# Reading the interface of a minibinder for a DUF7668 protein

The target is a DUF7668 domain-containing protein from *Propionibacterium acidifaciens*, possibly one domain of it, and the binder is a 68-residue helical minibinder.

Target sequence: MIRNENLPSSLVSSIQRIIDLIVEHNWAELSKDAPNSRVQWADMERELNSYGEDYATLPDDFIEKTHFGRLTSGGYWIDCPLWVVGHKTSDLEVQMEAFQKDSDAKWDIQIDDIRVP

Starting binder: MIKFKDEREEFQYERLRKEVELFKKLKKEGKNSKKVRKKGKRILKSYKNRELPKYYKRLLKEIEKLLQ

Predicted structure:
């Protein structure tokens, strides 16, 4: 299936920041940046440590492997694979929702889950 | 007929269903490689102790059988 829509650039930047914080295990900043997330950080830590992979910060072209769509409520759902060294995706995926009050507002990102899909 | 909550859930289910069908095909052809088996084990591990709809549980049981 061909998608002919793109995520806004500001949302792509926000996703990058959130994922980079996750792979750095920076739960303190995540509590500030994604305070309405549905996951416990301990569960995120456990999942990150479960598969013997050393996850890397997102490469600039990560969106090419990211799945997303519109929510009925007007935001986006986003399923973003984590990456490893060597510019390749891992089996592990972070699942998020993103909301914006208006076109100039900061994106409110909620982490829903982390899993092997 | 499965009634999905939303487009995201349908996408996620279809992705897993297709993975299971590929695993079945490879096993039948004698091509059940270590890589395919590793992915199957990771899926089962990731869903351990999660509350899941019945249709997900059925797919996970198929993976369990294929790994035997």

The site includes a sheet surface where the target's Trp77 lies among the acidic Asp79, Glu93, Glu97 and Asp112. The binder's first helix rests here. Its second helix and the following loop meet the target's Glu47, Tyr51, Glu53, Asp91 and the tail from Asp113 to Pro117.

Nothing here is measured in a lab: every structure is a prediction, and each effect is judged from the predicted interface.

## 1. Glu9Asp/Ser33Asp/Gly40Ala/Tyr47Asn

This design scores above the starting binder. Tyr47 lies against the target's Arg115 and hydrogen-bonds to it; the smaller Asn47 keeps that bond and adds one to the backbone of target Val116. The other three positions make no lasting contact, though alanine generally suits a helix better than glycine. No single change can be credited, and all four carry forward.

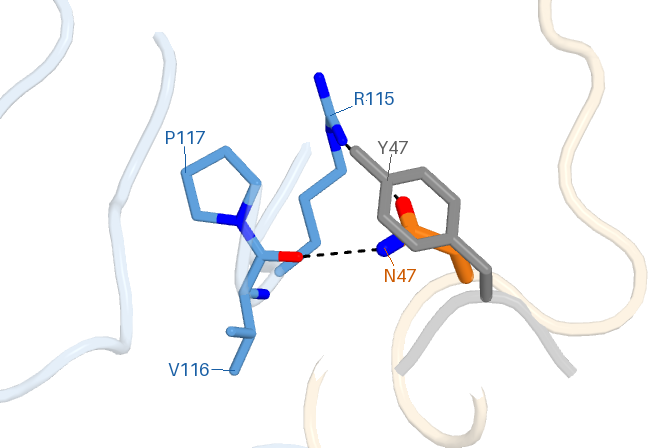
Tyr47Asn beside target Arg115, Val116 and Pro117, with the old side chain gray, the new one orange and target residues blue. Only one of the repeated predictions is pictured each time, with dashes for its possible hydrogen bonds; a bond that most other predictions lack is treated as absent in the text.

## 2. Arg42Tyr/Ile43Phe

The pair is computed to be strongly unfavorable. In the second helix, Tyr42 still rests on target Tyr51 but cannot keep arginine's salt bridge to target Glu53. Phe43 adds contact with the target's Val116 and Pro117, which apparently does not make up for the lost charge. Both changes are dropped.

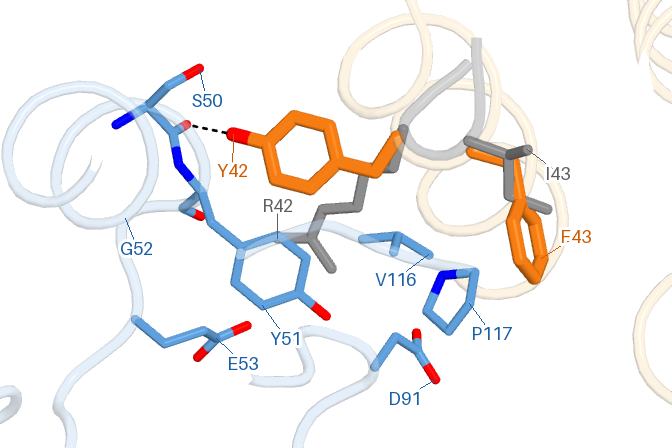
Arg42Tyr/Ile43Phe near target Tyr51, Glu53, Val116 and Pro117.

## 3. Arg8Tyr/Lys39Asn/Arg42Met/Arg50Lys

These changes underperform the best design so far in silico. Arg8, in the first helix, lies on target Trp77, forms salt bridges with target Asp79, Glu97 and Asp112, and hydrogen-bonds to the backbone of target Ile78 and Met96. Tyr8 retains the ring contact and makes hydrogen bonds of its own, but no salt bridges. Asn39 and Met42 lose theirs to target Asp91 and Glu53, while Lys50 keeps its bridge to target Asp113. Removing three positive charges from an acidic site is a likely cause.

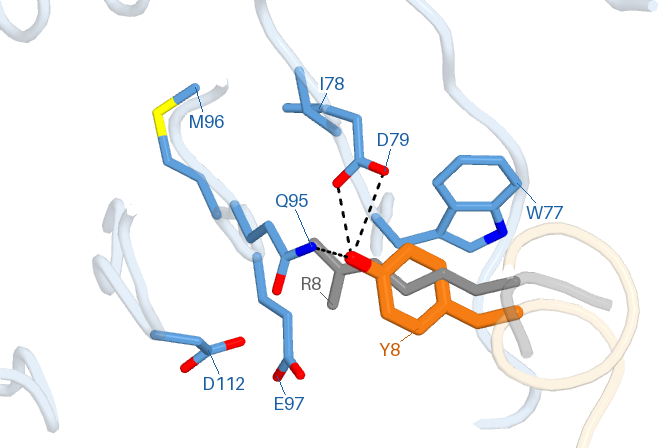
Arg8Tyr among target Trp77, Asp79, Glu97 and Asp112.

## 4. Lys18Ala/Lys41Arg/Arg42Lys

The result is computed to be favorable, and this becomes the best design so far. Lys42 stays positive, trading target Glu53 for Asp91 as its partner and lying along target Tyr51 and Val116. Positions 18 and 41 have no persistent target contact, so any contribution from them is presumably indirect.

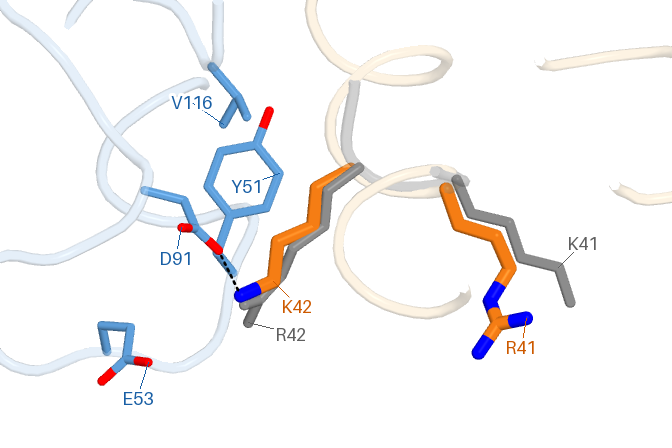
Arg42Lys and Lys41Arg, shown with target Tyr51, Glu53, Asp91 and Val116.

## 5. Glu7Ile/Arg8Ile/Tyr56Ile

This design scores far below the best so far, and no reliable complex is predicted. Glu7 only grazes the target, and Tyr56 in the third helix has one hydrogen bond to target Arg115. Arg8 has the most to lose, since isoleucine can replace none of its polar links, but the change is not isolated.

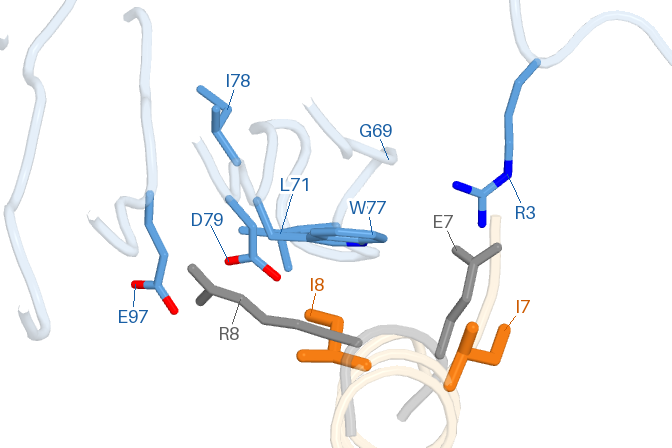
Arg8Ile and Glu7Ile near target Trp77, Asp79 and Glu97.

## 6. Lys42Arg/Tyr55His

The pair outperforms design 4 in silico and carries forward. Arginine's broad charged group now bridges both Glu53 and Asp91 of the target and bonds to its Tyr51 backbone. His55, like the tyrosine it replaces, makes no lasting contact. Opposite swaps at position 42 have each accompanied a gain, so the accompanying changes may matter as much as the choice between lysine and arginine.

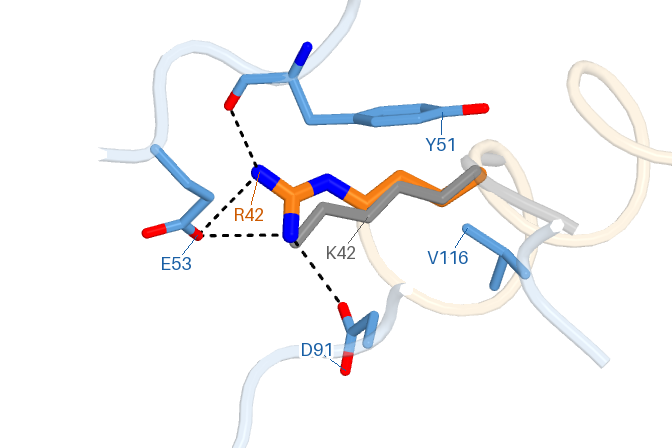
Lys42Arg with target Tyr51, Glu53, Asp91 and Val116.

## 7. Arg8Lys/Leu16Phe/Arg42Lys/Leu52Ile

This set scores below design 6, the best so far. Lys8 still reaches the target's Trp77, Glu97 and Asp112, but loses Asp79 and both backbone bonds. Lys42 gives up target Glu53, and positions 16 and 52 lose only marginal contacts. Charge alone seems insufficient at position 8, where arginine can donate hydrogen bonds in more directions.

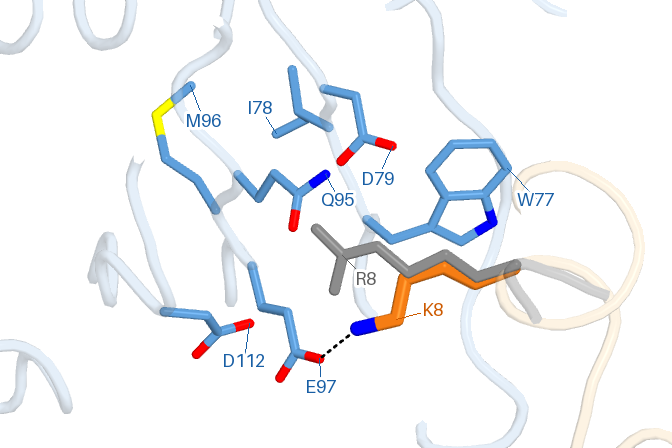
Arg8Lys among target Trp77, Ile78, Asp79, Met96, Glu97 and Asp112.

## 8. Glu7Arg/Arg50Tyr

In silico, this design underperforms by a wide margin. Arg7 loses the contact Glu7 now makes with target Ile2 and Trp77. In the binder's loop, Tyr50 keeps the bond to the backbone of target Ile114, but the salt bridge to target Asp113 becomes an ordinary hydrogen bond and contact with target Arg115 disappears. Either position could be responsible.

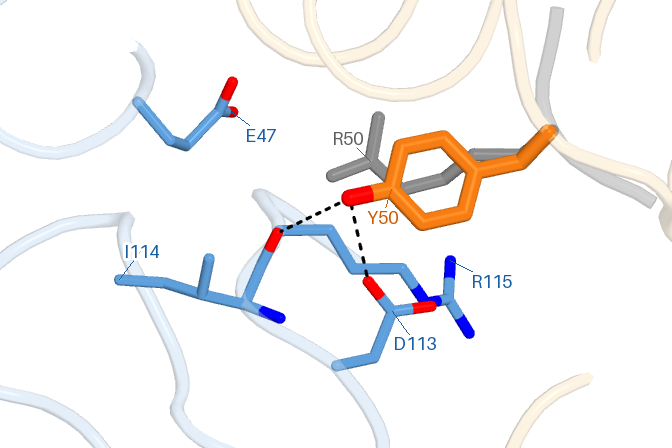
Arg50Tyr beside target Asp113, Ile114 and Arg115.

## 9. Gln12Lys/Ser46Pro/Arg50Lys

These changes are computed to be very unfavorable. Gln12 hydrogen-bonds to both Asp79 and Arg115 of the target, whereas Lys12 pairs only with the acid. Pro46 loses serine's bonds to target Glu47 and the Val116 backbone, and Lys50 leaves target Asp113. Proline may distort the second helix and so displace the following loop.

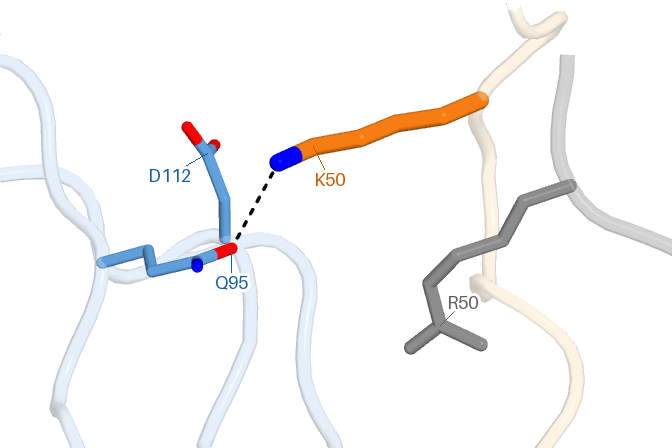
Arg50Lys near target Gln95 and Asp112, with the old binder laid onto the new pose.

## 10. Gln12His/Ala18Lys/Ala40Gly/Arg50Lys

The design scores below the best so far. His12 and Lys50 preserve their predecessors' contacts, and the main loss is between binder Glu7 and target Trp77, so the contacts explain little. Lys18 and Gly40 undo earlier changes away from the interface and might make the binder's helices less stable.

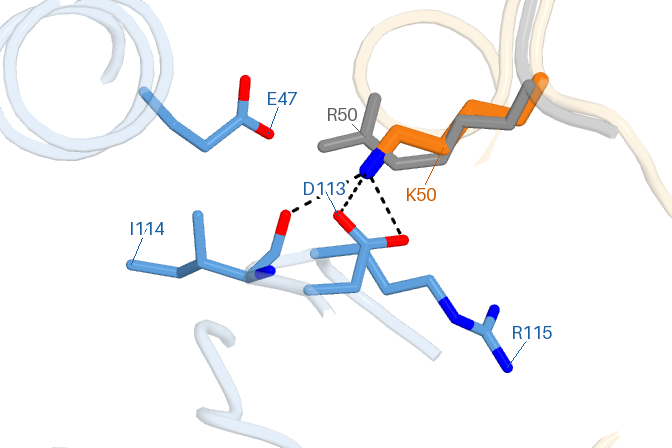
Arg50Lys next to target Asp113, Ile114 and Arg115.

## 11. Phe11Tyr/Gln12Tyr/Lys39His/Ser46Leu

This combination is computed to be highly unfavorable, with no trustworthy placement of the binder. It adds a hydroxyl to Phe11, which rests on target Met1, His67 and Trp77, and removes the Lys39 charge facing target Asp91. It also puts bulkier side chains at two hydrogen-bonding positions, 12 and 46. Crowding is plausible, but no one change can be blamed.

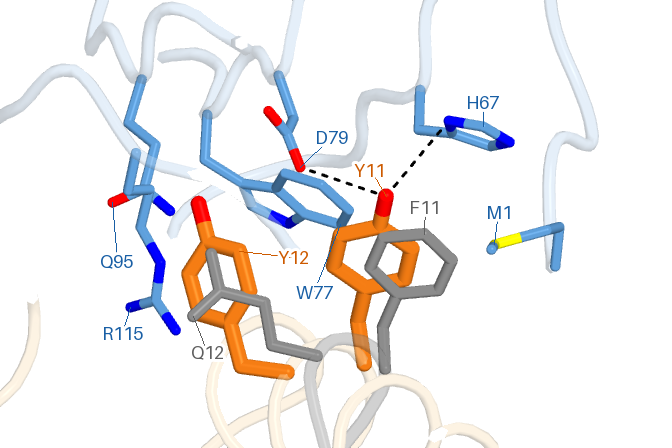
Phe11Tyr/Gln12Tyr near target His67, Trp77, Asp79 and Arg115.

## 12. Arg15Leu/Leu16Gly/Arg50Glu

Again the design scores far below the best so far, and the prediction settles on no dependable complex. Leu15 cannot keep arginine's salt bridge to target Glu93, and Glu50 would face target Asp113 with a like charge. Gly16 may also weaken the first helix.

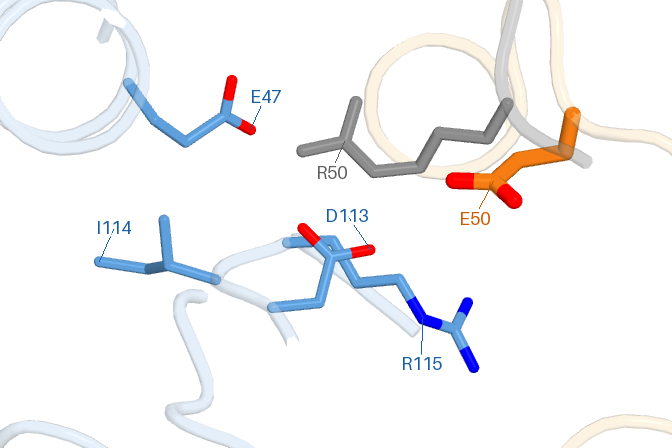
Arg50Glu by target Asp113 and Arg115, with the variant laid onto the earlier design's pose.

## 13. Glu7Val/Phe11Leu/Gln12Asp

These first-helix changes underperform badly in silico. Val7 only brushes target Trp77, and Leu11 keeps target His67 and Trp77 but loses Met1. Asp12 gains a salt bridge to target Arg115 while sitting close to the negative target Asp79. A position between opposite charges probably suits a neutral side chain that can bond to both.

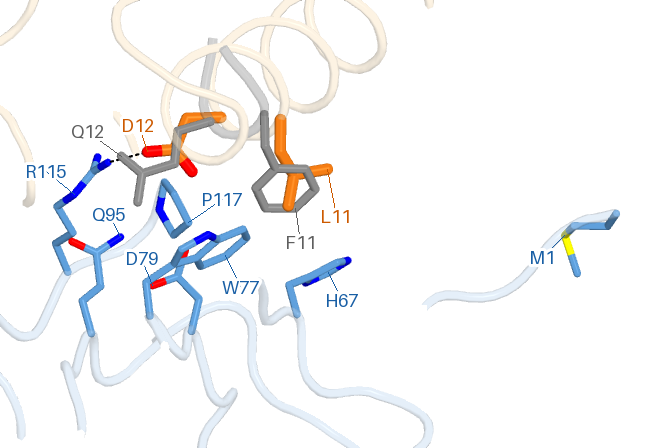
Gln12Asp and Phe11Leu with target Met1, His67, Trp77, Asp79 and Arg115.

## 14. Arg8Lys/Arg15Asn

The pair is computed to be unfavorable. As in design 7, Lys8 misses target Asp79 and the backbone bonds to target Ile78 and Met96. The short Asn15 loses target Glu93 and Pro117. Both changes thin the first helix's polar network, the likely cost.

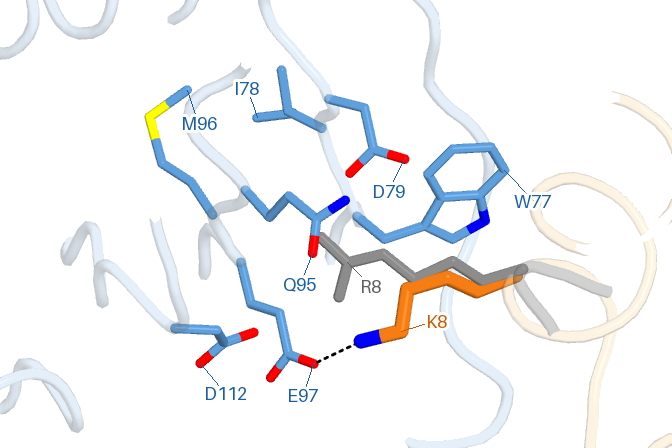
Arg8Lys near target Trp77, Asp79, Glu97 and Asp112.

## 15. Glu7Asp/Tyr56Val

This design scores about level with the best so far, which stays in place. Asp7 no longer reaches target Ile2 or Trp77, and Val56 cannot hydrogen-bond to target Arg115. Both sets of contacts appear dispensable, which points toward Arg8Ile in design 5 and Arg50Tyr in design 8, although the replacements at 7 and 56 differ there.

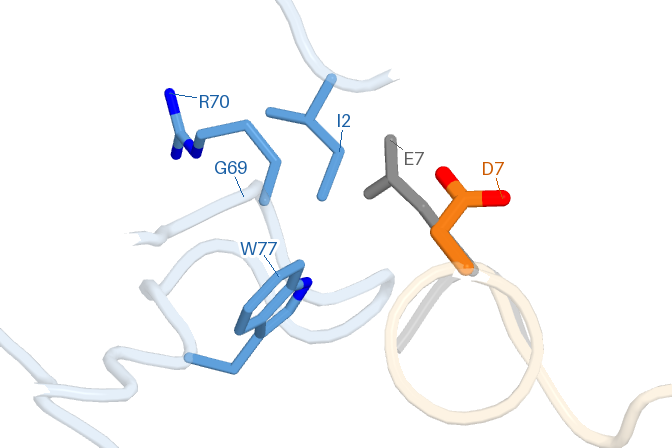
Glu7Asp near target Ile2 and Trp77.

## 16. Arg8Glu/Ile43Val

The design scores well below the best so far, and the binder takes a different pose. Glu8 lies by target Met1 and His67, away from the acids that surround Arg8, while position 43 has only faint contact before and after. Repulsion by those acids is the natural inference.

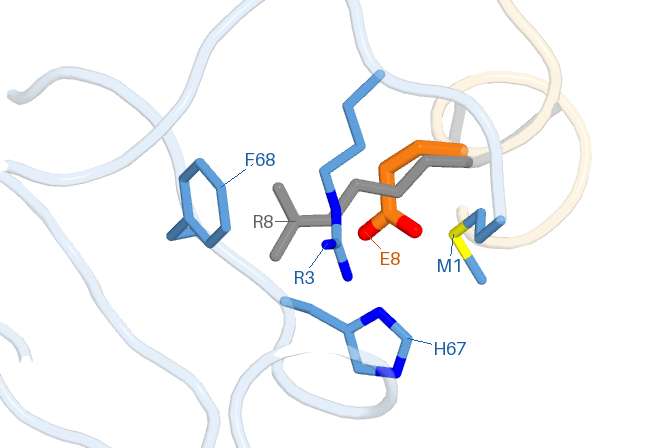
Arg8Glu by target Met1 and His67, with the old binder laid onto the new pose.

## 17. Glu7Tyr/Lys45Thr/Ser46Trp/Tyr56His

These changes are computed to be strongly unfavorable and yield no credible binding pose. Lys45 makes little contact, and positions 7 and 56 tolerate change in design 15. Suspicion therefore falls on Trp46, a large ring system where serine fits against target Glu47 and Val116.

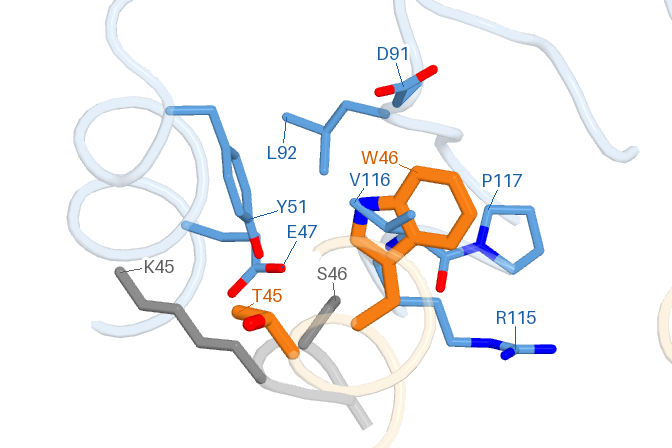
Ser46Trp and Lys45Thr near target Glu47, Tyr51 and Val116, with the variant laid onto the earlier design's pose.

## What this target wants

Design 6 is the best overall, scoring far above the start with a confidently predicted interface. It carries Glu9Asp/Lys18Ala/Ser33Asp/Gly40Ala/Lys41Arg/Tyr47Asn/Tyr55His.

Final binder: MIKFKDERDEFQYERLRAEVELFKKLKKEGKNDKKVRKKARRILKSNKNRELPKHYKRLLKEIEKLLQ

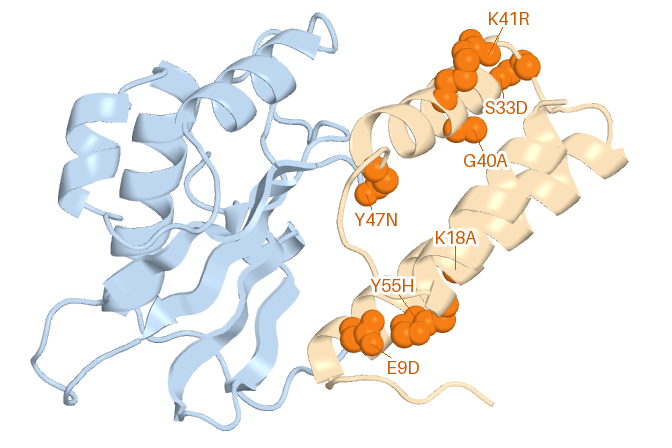
The final complex, with the target pale blue, the binder pale orange and side chains that differ from the start as orange spheres.

The predictions favor positive side chains facing this target's acids. The clearest case is Arg8, which lies on target Trp77 and ties together three acids and the target backbone. Binder Arg15 pairs with target Glu93, Lys39 with target Asp91, Arg42 with target Glu53 and Asp91, and Arg50 with target Asp113. Lysine also appears workable at 42.

Between these charges, the predictions favor Phe11 against target His67 and Trp77, and neutral hydrogen-bonding side chains: Gln12 between target Asp79 and Arg115, and the small Ser46 and Asn47 along the target's tail. Positions 7 and 56 look more forgiving.

Because the changes come in groups, each assignment is an inference. The predictions argue against removing or reversing the positive charges, shortening Arg8 to lysine, charging position 12, and placing proline or a bulky side chain at 46.